# A three-helix minibinder against a Pseudomonadota antitoxin

A phenylalanine projected from one helix of the target, an antitoxin from Pseudomonadota, and met side chains from two helices of a 67-residue minibinder. From that ring, the site ran along the target helix, around a loop and onto a second helix.

Target sequence: MLTFTATEAKQNFGKLTDVAMTQPVSITRQGRVILEVMTPYEKEKMIQERVREMMFSQFVAEAVEAHEHYETTGLHTTHNEMKAWINSLSTNPNNKPPVCHK

Starting binder: MKIELDKNLSDKENLFAIAEKIVEKAKEKGDLSLYNIAQKFVVRAIEKFDDIDDIVELGEKILDKID

Predicted starting complex, target first:
């Protein structure tokens, strides 16, 4: 991310806003990032990417839980049960997934 | 593994094709826990089906993890 010091940002505010129109910019004070400047569009894009990352992380946790559930209980479905369920969804999208069993 | 969407299929049809790939990979690996994971994928994809590109990325991550 391009960087301006607080002094540079004050003295060159027009340049700061021109650069920020094309990419996010950091403002530093004493070597630390204190502010970030970006368009509303770039901010929304960053938020959407963060939400998407959190959704994928949540699914990974669910997948780990599903694996552990099988390892502890032995309950599962079969290839044929899964194929039949998936194929049925095109005509009956509310069909429940097959019930796990031993 | 990269999943290529079929432009001649609806988003829903592409979702089901991805789900079938995961189920077939589970059979190849012989790992019964993968069927439980495939079930979670289908349920989550139906609930959160706002963008087919997100579903594709999720499916690719699952298939990569299996391999």
């Amino acid at each position: 991310m391009l960087t301006f010091t607080a002094t540079e940002a004050k003295q060159n505010f027009g340049k700061l806003t021109d650069v920020a129109m094309t990419q996010p910019v950091s403002i530093t004070r004493q070597g630390r990032v204190i502010l970030e400047v970006m368009t509303p569009y770039e901010k929304e894009k960053m938020i959407q990417e963060r939400v998407r990352e959190m959704m994928f992380s949540q699914f990974v946790a669910e997948a780990v839980e599903a694996h552990e559930h099988y390892e502890t209980t032995g309950l599962h479905t079969t290839h044929n049960e899964m194929k039949a369920w998936i194929n049925s969804l095109s005509t009956n999208p509310n069909n429940k997934p097959p019930v796990c069993h031993k | 593994m990269k999943i290529e969407l079929d432009k001649n299929l609806s988003d829903k049809e592409n979702l089901f094709a991805i789900a079938e790939k995961i189920v077939e990979k589970a059979k190849e690996k012989g790992d019964l826990s993968l069927y439980n994971i495939a079930q979670k994928f289908v349920v989550r994809a139906i609930e959160k089906f706002d963008d087919i590109d997100d579903i594709v990325e999720l499916g690719e991550k699952i298939l990569d993890k299996i391999d």

None of these binders was made or assayed, so all structures and binding effects here are predictions. Each step applied one or more changes to the best design so far, called the reference, and was compared with it.

In the starting model, binder helix 3 lay against the target's R52, F56 and F59, the last being that phenylalanine. Helix 1 covered the target from H79 to S90, and helix 2 reached across both regions and the loop between them.

## The F59 patch and the I86 end

Step 1 combined L32F and R44K in helix 2 with L58F in helix 3, and the modelled interaction got weaker. The binder's F32 lay against target Y70 and H76 as the leucine had, and K44 kept the arginine's contact with target F59 and its salt bridge to E62. The new F58 reached target F56 as well as F59, while binder F49 picked up target M55. These contacts did not explain the loss, and the starting design remained the reference.

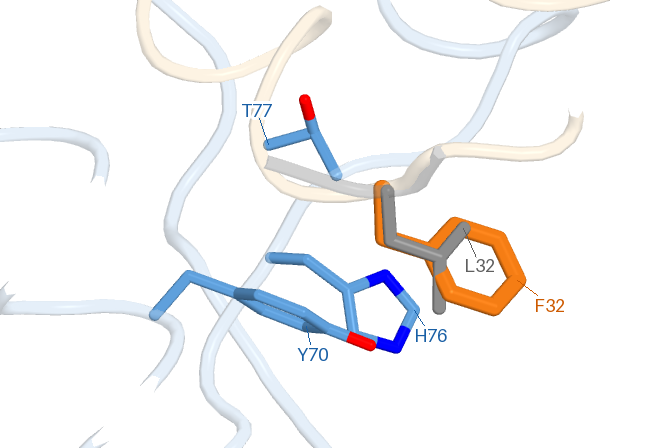
L32F beside target Y70, H76 and T77, with the old side chain in gray, the new one in orange and target residues in blue. Throughout, dashed lines are the polar contacts of just the one model drawn; the text goes by what most predictions agree on, which may be fewer bonds.

Step 2 tried F16I, S33V and K48W, giving a large predicted loss. In the reference, F16 in helix 1 covered target I86, L89 and S90, S33 in helix 2 hydrogen-bonded to target H67, and the loop residue K48 touched target M55. The variant could not be placed reliably on the target. Valine cannot make serine's side-chain hydrogen bond, which may have contributed, but any of the three changes could have been responsible.

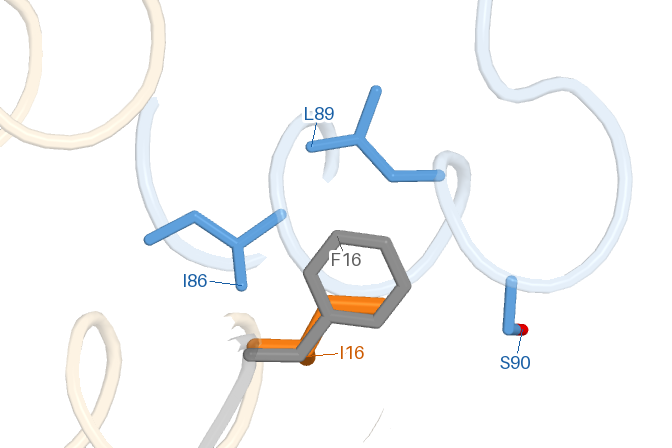
F16I with target I86, L89 and S90.

Step 3 made F16M alone, and the modelled interaction got stronger. Methionine kept the contact with target I86 and gave up those with L89 and S90, so broader contact was not the reason. Possibly a flexible, unbranched hydrophobic chain settled against this helix more easily than a rigid ring. F16M was carried forward in the new reference.

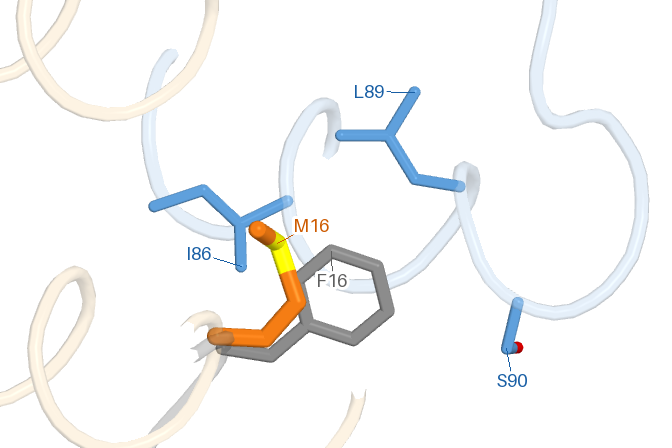
F16M with target I86, L89 and S90.

Step 4, K40V in the middle of helix 2, brought a predicted loss. The lysine had rested on target F59, and valine touched both F59 and E62. Binder N36, V43 and R44 gained packing against target A66, W85 and E62 respectively, but binder I37 came away from target F59. That trade may have been unfavorable, as may the removal of a positive charge near an acidic target residue. The change was set aside.

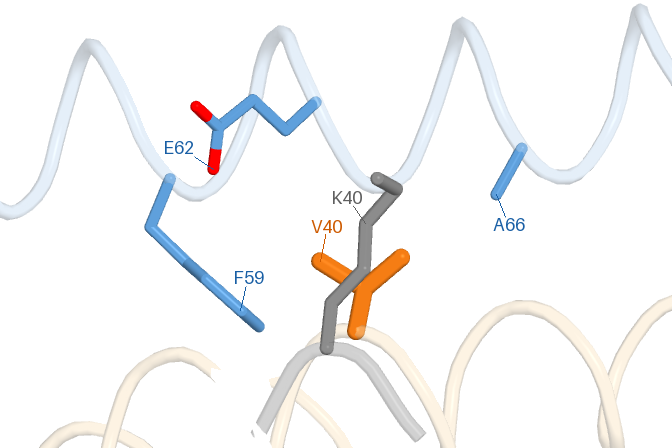
K40V near target F59, E62 and A66.

Step 5 joined M16L and E24K in helix 1 with K61A in helix 3, a set expected to hurt considerably. L16 reached target L89 and S90 in addition to I86. However, binder E24 had hydrogen-bonded to target H79 and formed a salt bridge with K83, and the lysine replacing it found no lasting partner. A61 only grazed target F56, and binder I37 and K40 both left target F59. Putting a positive charge opposite target K83 was a plausible cause, although it was not tested separately.

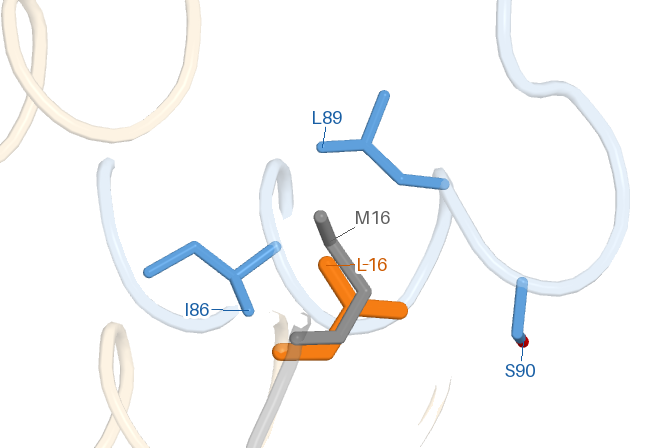
M16L with target I86, L89 and S90.

## Helix 2 and the target loop

Step 6 introduced Y35H, and the modelled interaction became much weaker. The binder's tyrosine had lain across target T77, T78, H79 and M82, where the loop entered the next helix. With histidine, no dependable arrangement of the complex emerged. Since this was the only change, it suggested that the corner needed a large aromatic surface that the smaller, more polar ring could not supply.

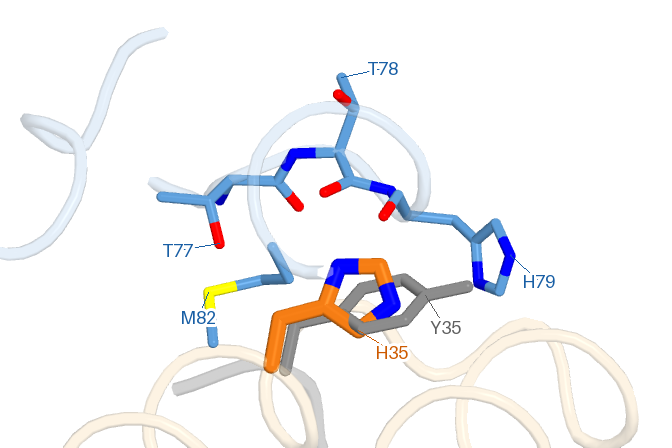
Y35H among target T77, T78, H79 and M82.

In step 7, K27F, Y35G and N36P together produced a large predicted loss. K27 in helix 1 had leaned on target H79, while N36 had only brushed the target around A66, Y70 and the loop. The model gave no trustworthy new contacts. Glycine removed the tyrosine ring altogether, and a neighboring glycine and proline would be likely to destabilize helix 2 itself.

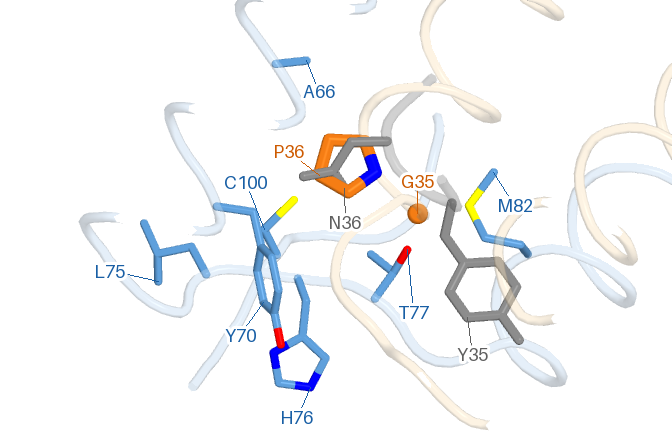
N36P and Y35G with target A66, Y70, L75, H76, T77, M82 and C100.

Step 8 was the single change I37S, expected to hurt badly. The isoleucine had sat against target F59 and A63, and the serine variant had no well-defined position on the target. A small hydroxyl side chain was probably a poor substitute on this nonpolar surface, where it would shed water without an obvious hydrogen-bonding partner.

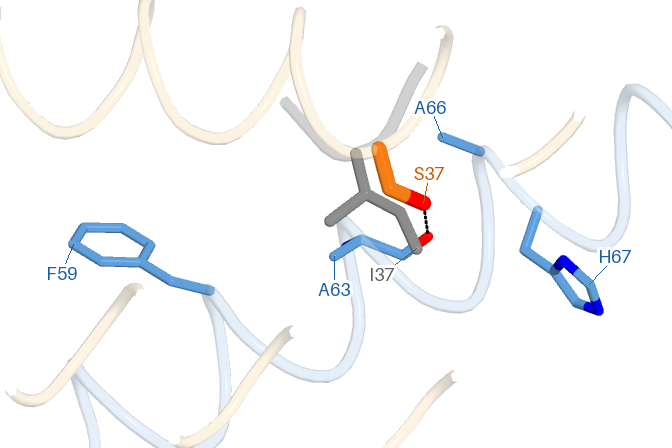
I37S with target F59, A63, A66 and H67.

## The target helix from R52 to Y70

Step 9 reversed a charge in helix 3 with K61E, for a large predicted loss. Lysine had lain against target F56, whereas glutamate made no persistent contact. Binder K40 also lost target F59, although M16 gained target L89. Lysine's long hydrocarbon stem and positive tip generally suit an aromatic ring better than a carboxylate does, and repulsion from the binder's own E57, one turn away, may have added to the cost.

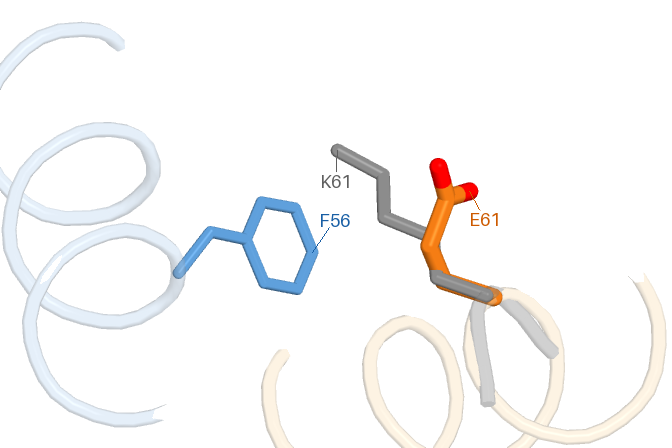
K61E beside target F56.

With R44L, D50L and E57S in step 10, the modelled interaction got far weaker. Binder R44 had formed a salt bridge with target E62, binder E57 had formed another with target R52, and the loop residue D50 had touched target M55. Neither leucine nor serine can maintain such charge pairs. Their removal was a reasonable suspect, but the resulting complex was too uncertain to inspect.

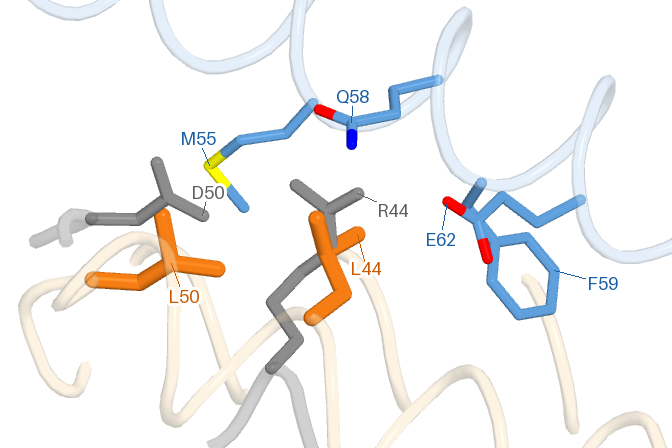
R44L and D50L with target M55, Q58, F59 and E62.

Step 11 brought together L32V, N36S and K61Y, and the predicted loss was large. The first two shortened helix 2 side chains near target Y70 and H76, while the third put a bulky ring where lysine had met target F56. With no reliable placement of the binder, the effects of shrinking one region and enlarging another could not be separated.

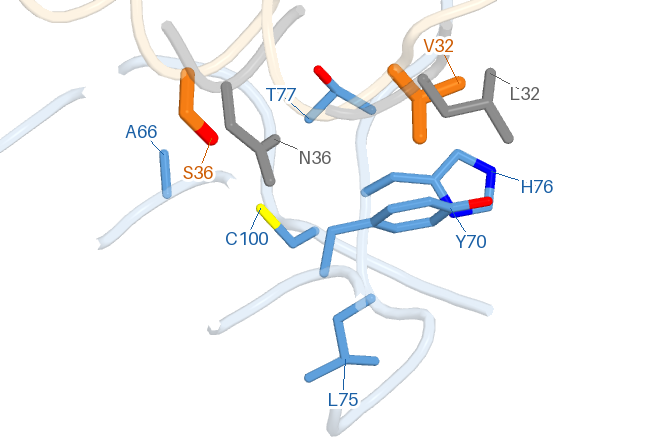
L32V and N36S with target A66, Y70, L75, H76, T77 and C100.

Step 12 combined I37V, K40V and D54I, and the predicted gain was large. In helix 3, D54 had touched target R52 and M55, forming a salt bridge with the arginine. Isoleucine gave up that bridge but kept both neighbors and extended onto target F56 and F59. In helix 2, position 37 moved from target F59 and A63 to H67, and position 40 moved from target F59 to E62 and A63.

Elsewhere, binder F49 gained target F59, V23 gained target K83 and N36 gained target A66, while binder Q39, I46 and L58 lost target M82, L89 and F56 respectively. One reading was that I54 and F49 now covered the target's aromatic patch, freeing the two valines to fit elsewhere. K40V alone had been a predicted loss, so either its effect depended on its companions or they outweighed it. All three changes entered the reference, with none individually credited.

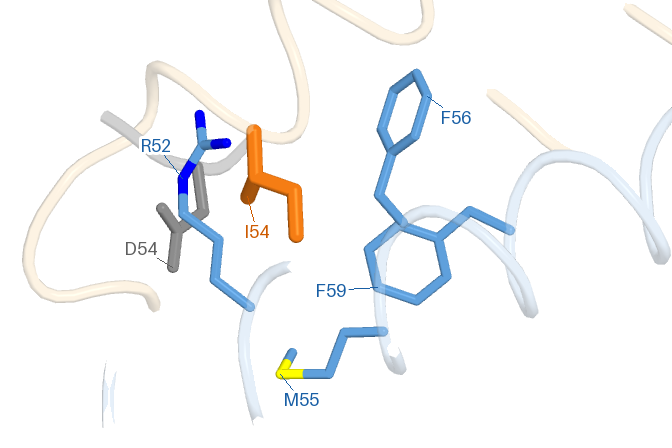
D54I with target R52, M55, F56 and F59.

## Helices 2 and 3 across the site

Step 13 applied Y35H, I54L and L58K to this reference, and the modelled interaction got much weaker. No credible complex was obtained. Y35H had already been damaging alone, and L58K placed a charge where leucine had met the target's nonpolar F59 and V60. Little could therefore be concluded about leucine at binder position 54.

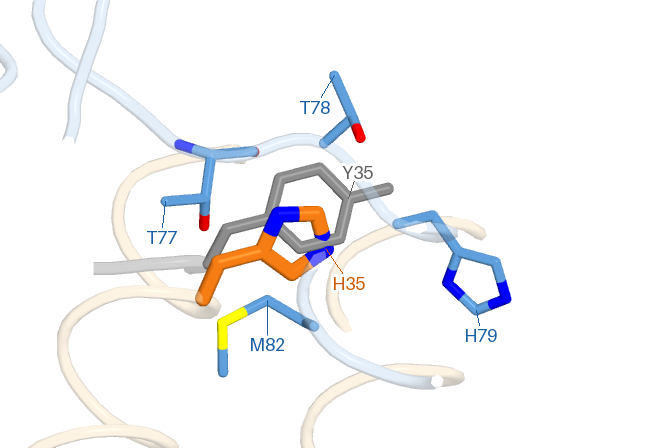
Y35H with target T77, T78, H79 and M82.

Step 14, made up of S33Q, F49I and I54Y, was expected to hurt severely. It lengthened the side chain that hydrogen-bonded to target H67, removed the loop's ring from target M55 and F59, and enlarged the residue spanning target R52 to F59. Crowding was one possibility, though the binder's position was too doubtful to confirm it.

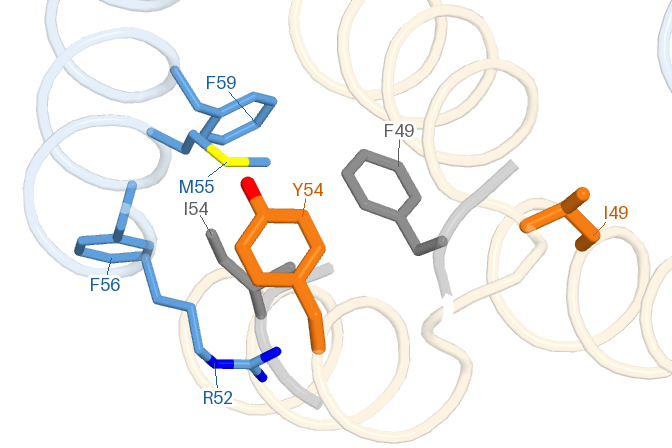
I54Y and F49I with target R52, M55, F56 and F59.

For L32D, Y35N and I55L in step 15, the result was a large predicted loss. The first two put small polar groups in place of the side chains covering target Y70, H76 and the corner at H79. The third reshaped a helix 3 contact with target F59. The new contacts could not be resolved, but losing the ring at position 35 fitted the earlier pattern.

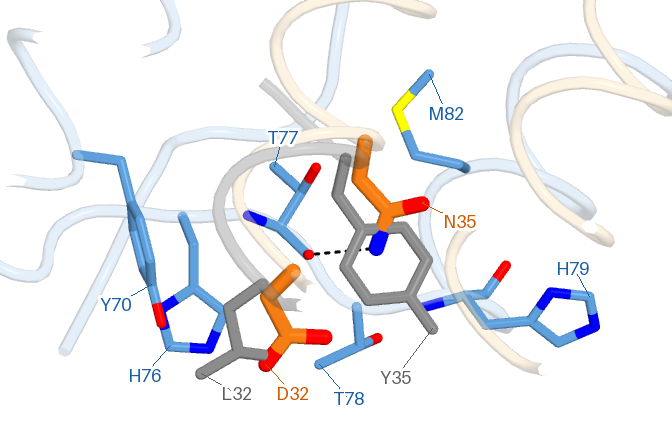
Y35N and L32D with target Y70, H76, T77, T78, H79 and M82.

Step 16 made only L58I, which weakened the modelled interaction. Leucine had touched target F59 and V60, whereas isoleucine touched F56 and F59. Binder V43 and I46 gained target W85 and L89, and binder D51 formed a salt bridge with target R52. Against that, binder F49 and I54 both lost target F59, and V23 lost target K83. Branching closer to the backbone may have shifted helix 3 enough to disturb the packing around the phenylalanine.

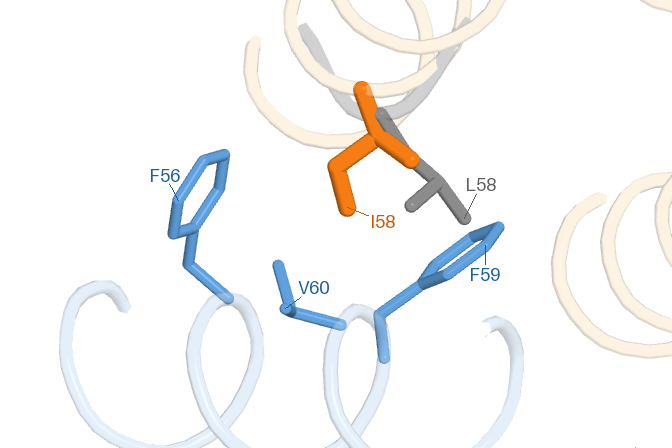
L58I with target F56, F59 and V60.

Step 17 tested L32Q, S33V and I46L, and the modelled interaction became far weaker. Glutamine made the side chain facing target Y70 and H76 polar, and valine removed the hydroxyl that had bonded to target H67. Binder I46 had only skimmed target L89 and P93, so the first two seemed likelier causes, though there was no dependable structure to check.

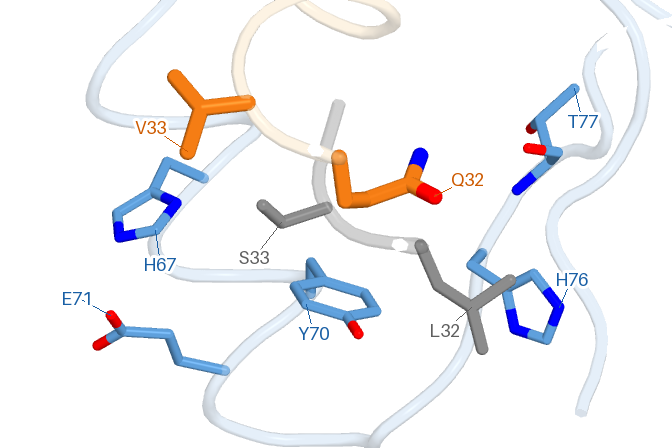
L32Q and S33V with target H67, Y70, E71, H76 and T77.

## The whole interface

The best design was the one from step 12. It carried F16M, I37V, K40V and D54I, a large predicted gain over the start.

Final binder: MKIELDKNLSDKENLMAIAEKIVEKAKEKGDLSLYNVAQVFVVRAIEKFDDIDIIVELGEKILDKID

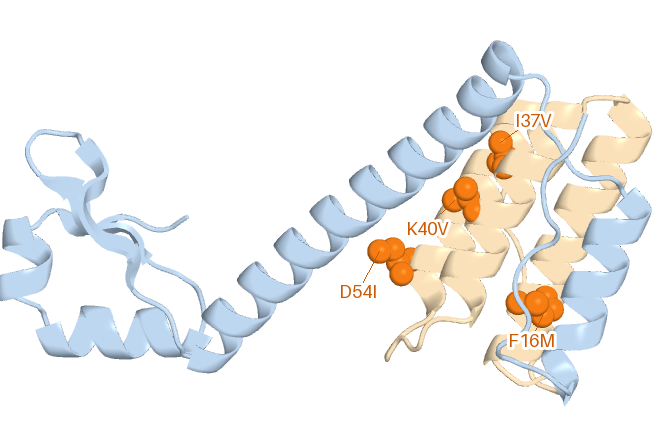
The final complex, with the target in pale blue, the binder in pale orange and the side chains changed by F16M, I37V, K40V and D54I as orange spheres.

The predictions favored close hydrophobic cover of target M55, F56, F59 and V60, supplied by binder F49, I54, I55 and L58, with K61 alongside. Leucine was preferred to isoleucine at binder position 58, and methionine to phenylalanine at 16, opposite target I86. On helix 2, they favored tyrosine at 35 and a nonpolar residue at 37, while the valines at 37 and 40 were supported only together with I54.

The best model also kept binder L32 against target Y70 and H76, the hydrogen bond from S33 to target H67, and salt bridges from binder E24, R44 and E57 to target K83, E62 and R52, although these binder positions were only changed in combinations. The predictions most clearly argued against a smaller, more polar residue at 35, serine at 37 and a negative charge at 61.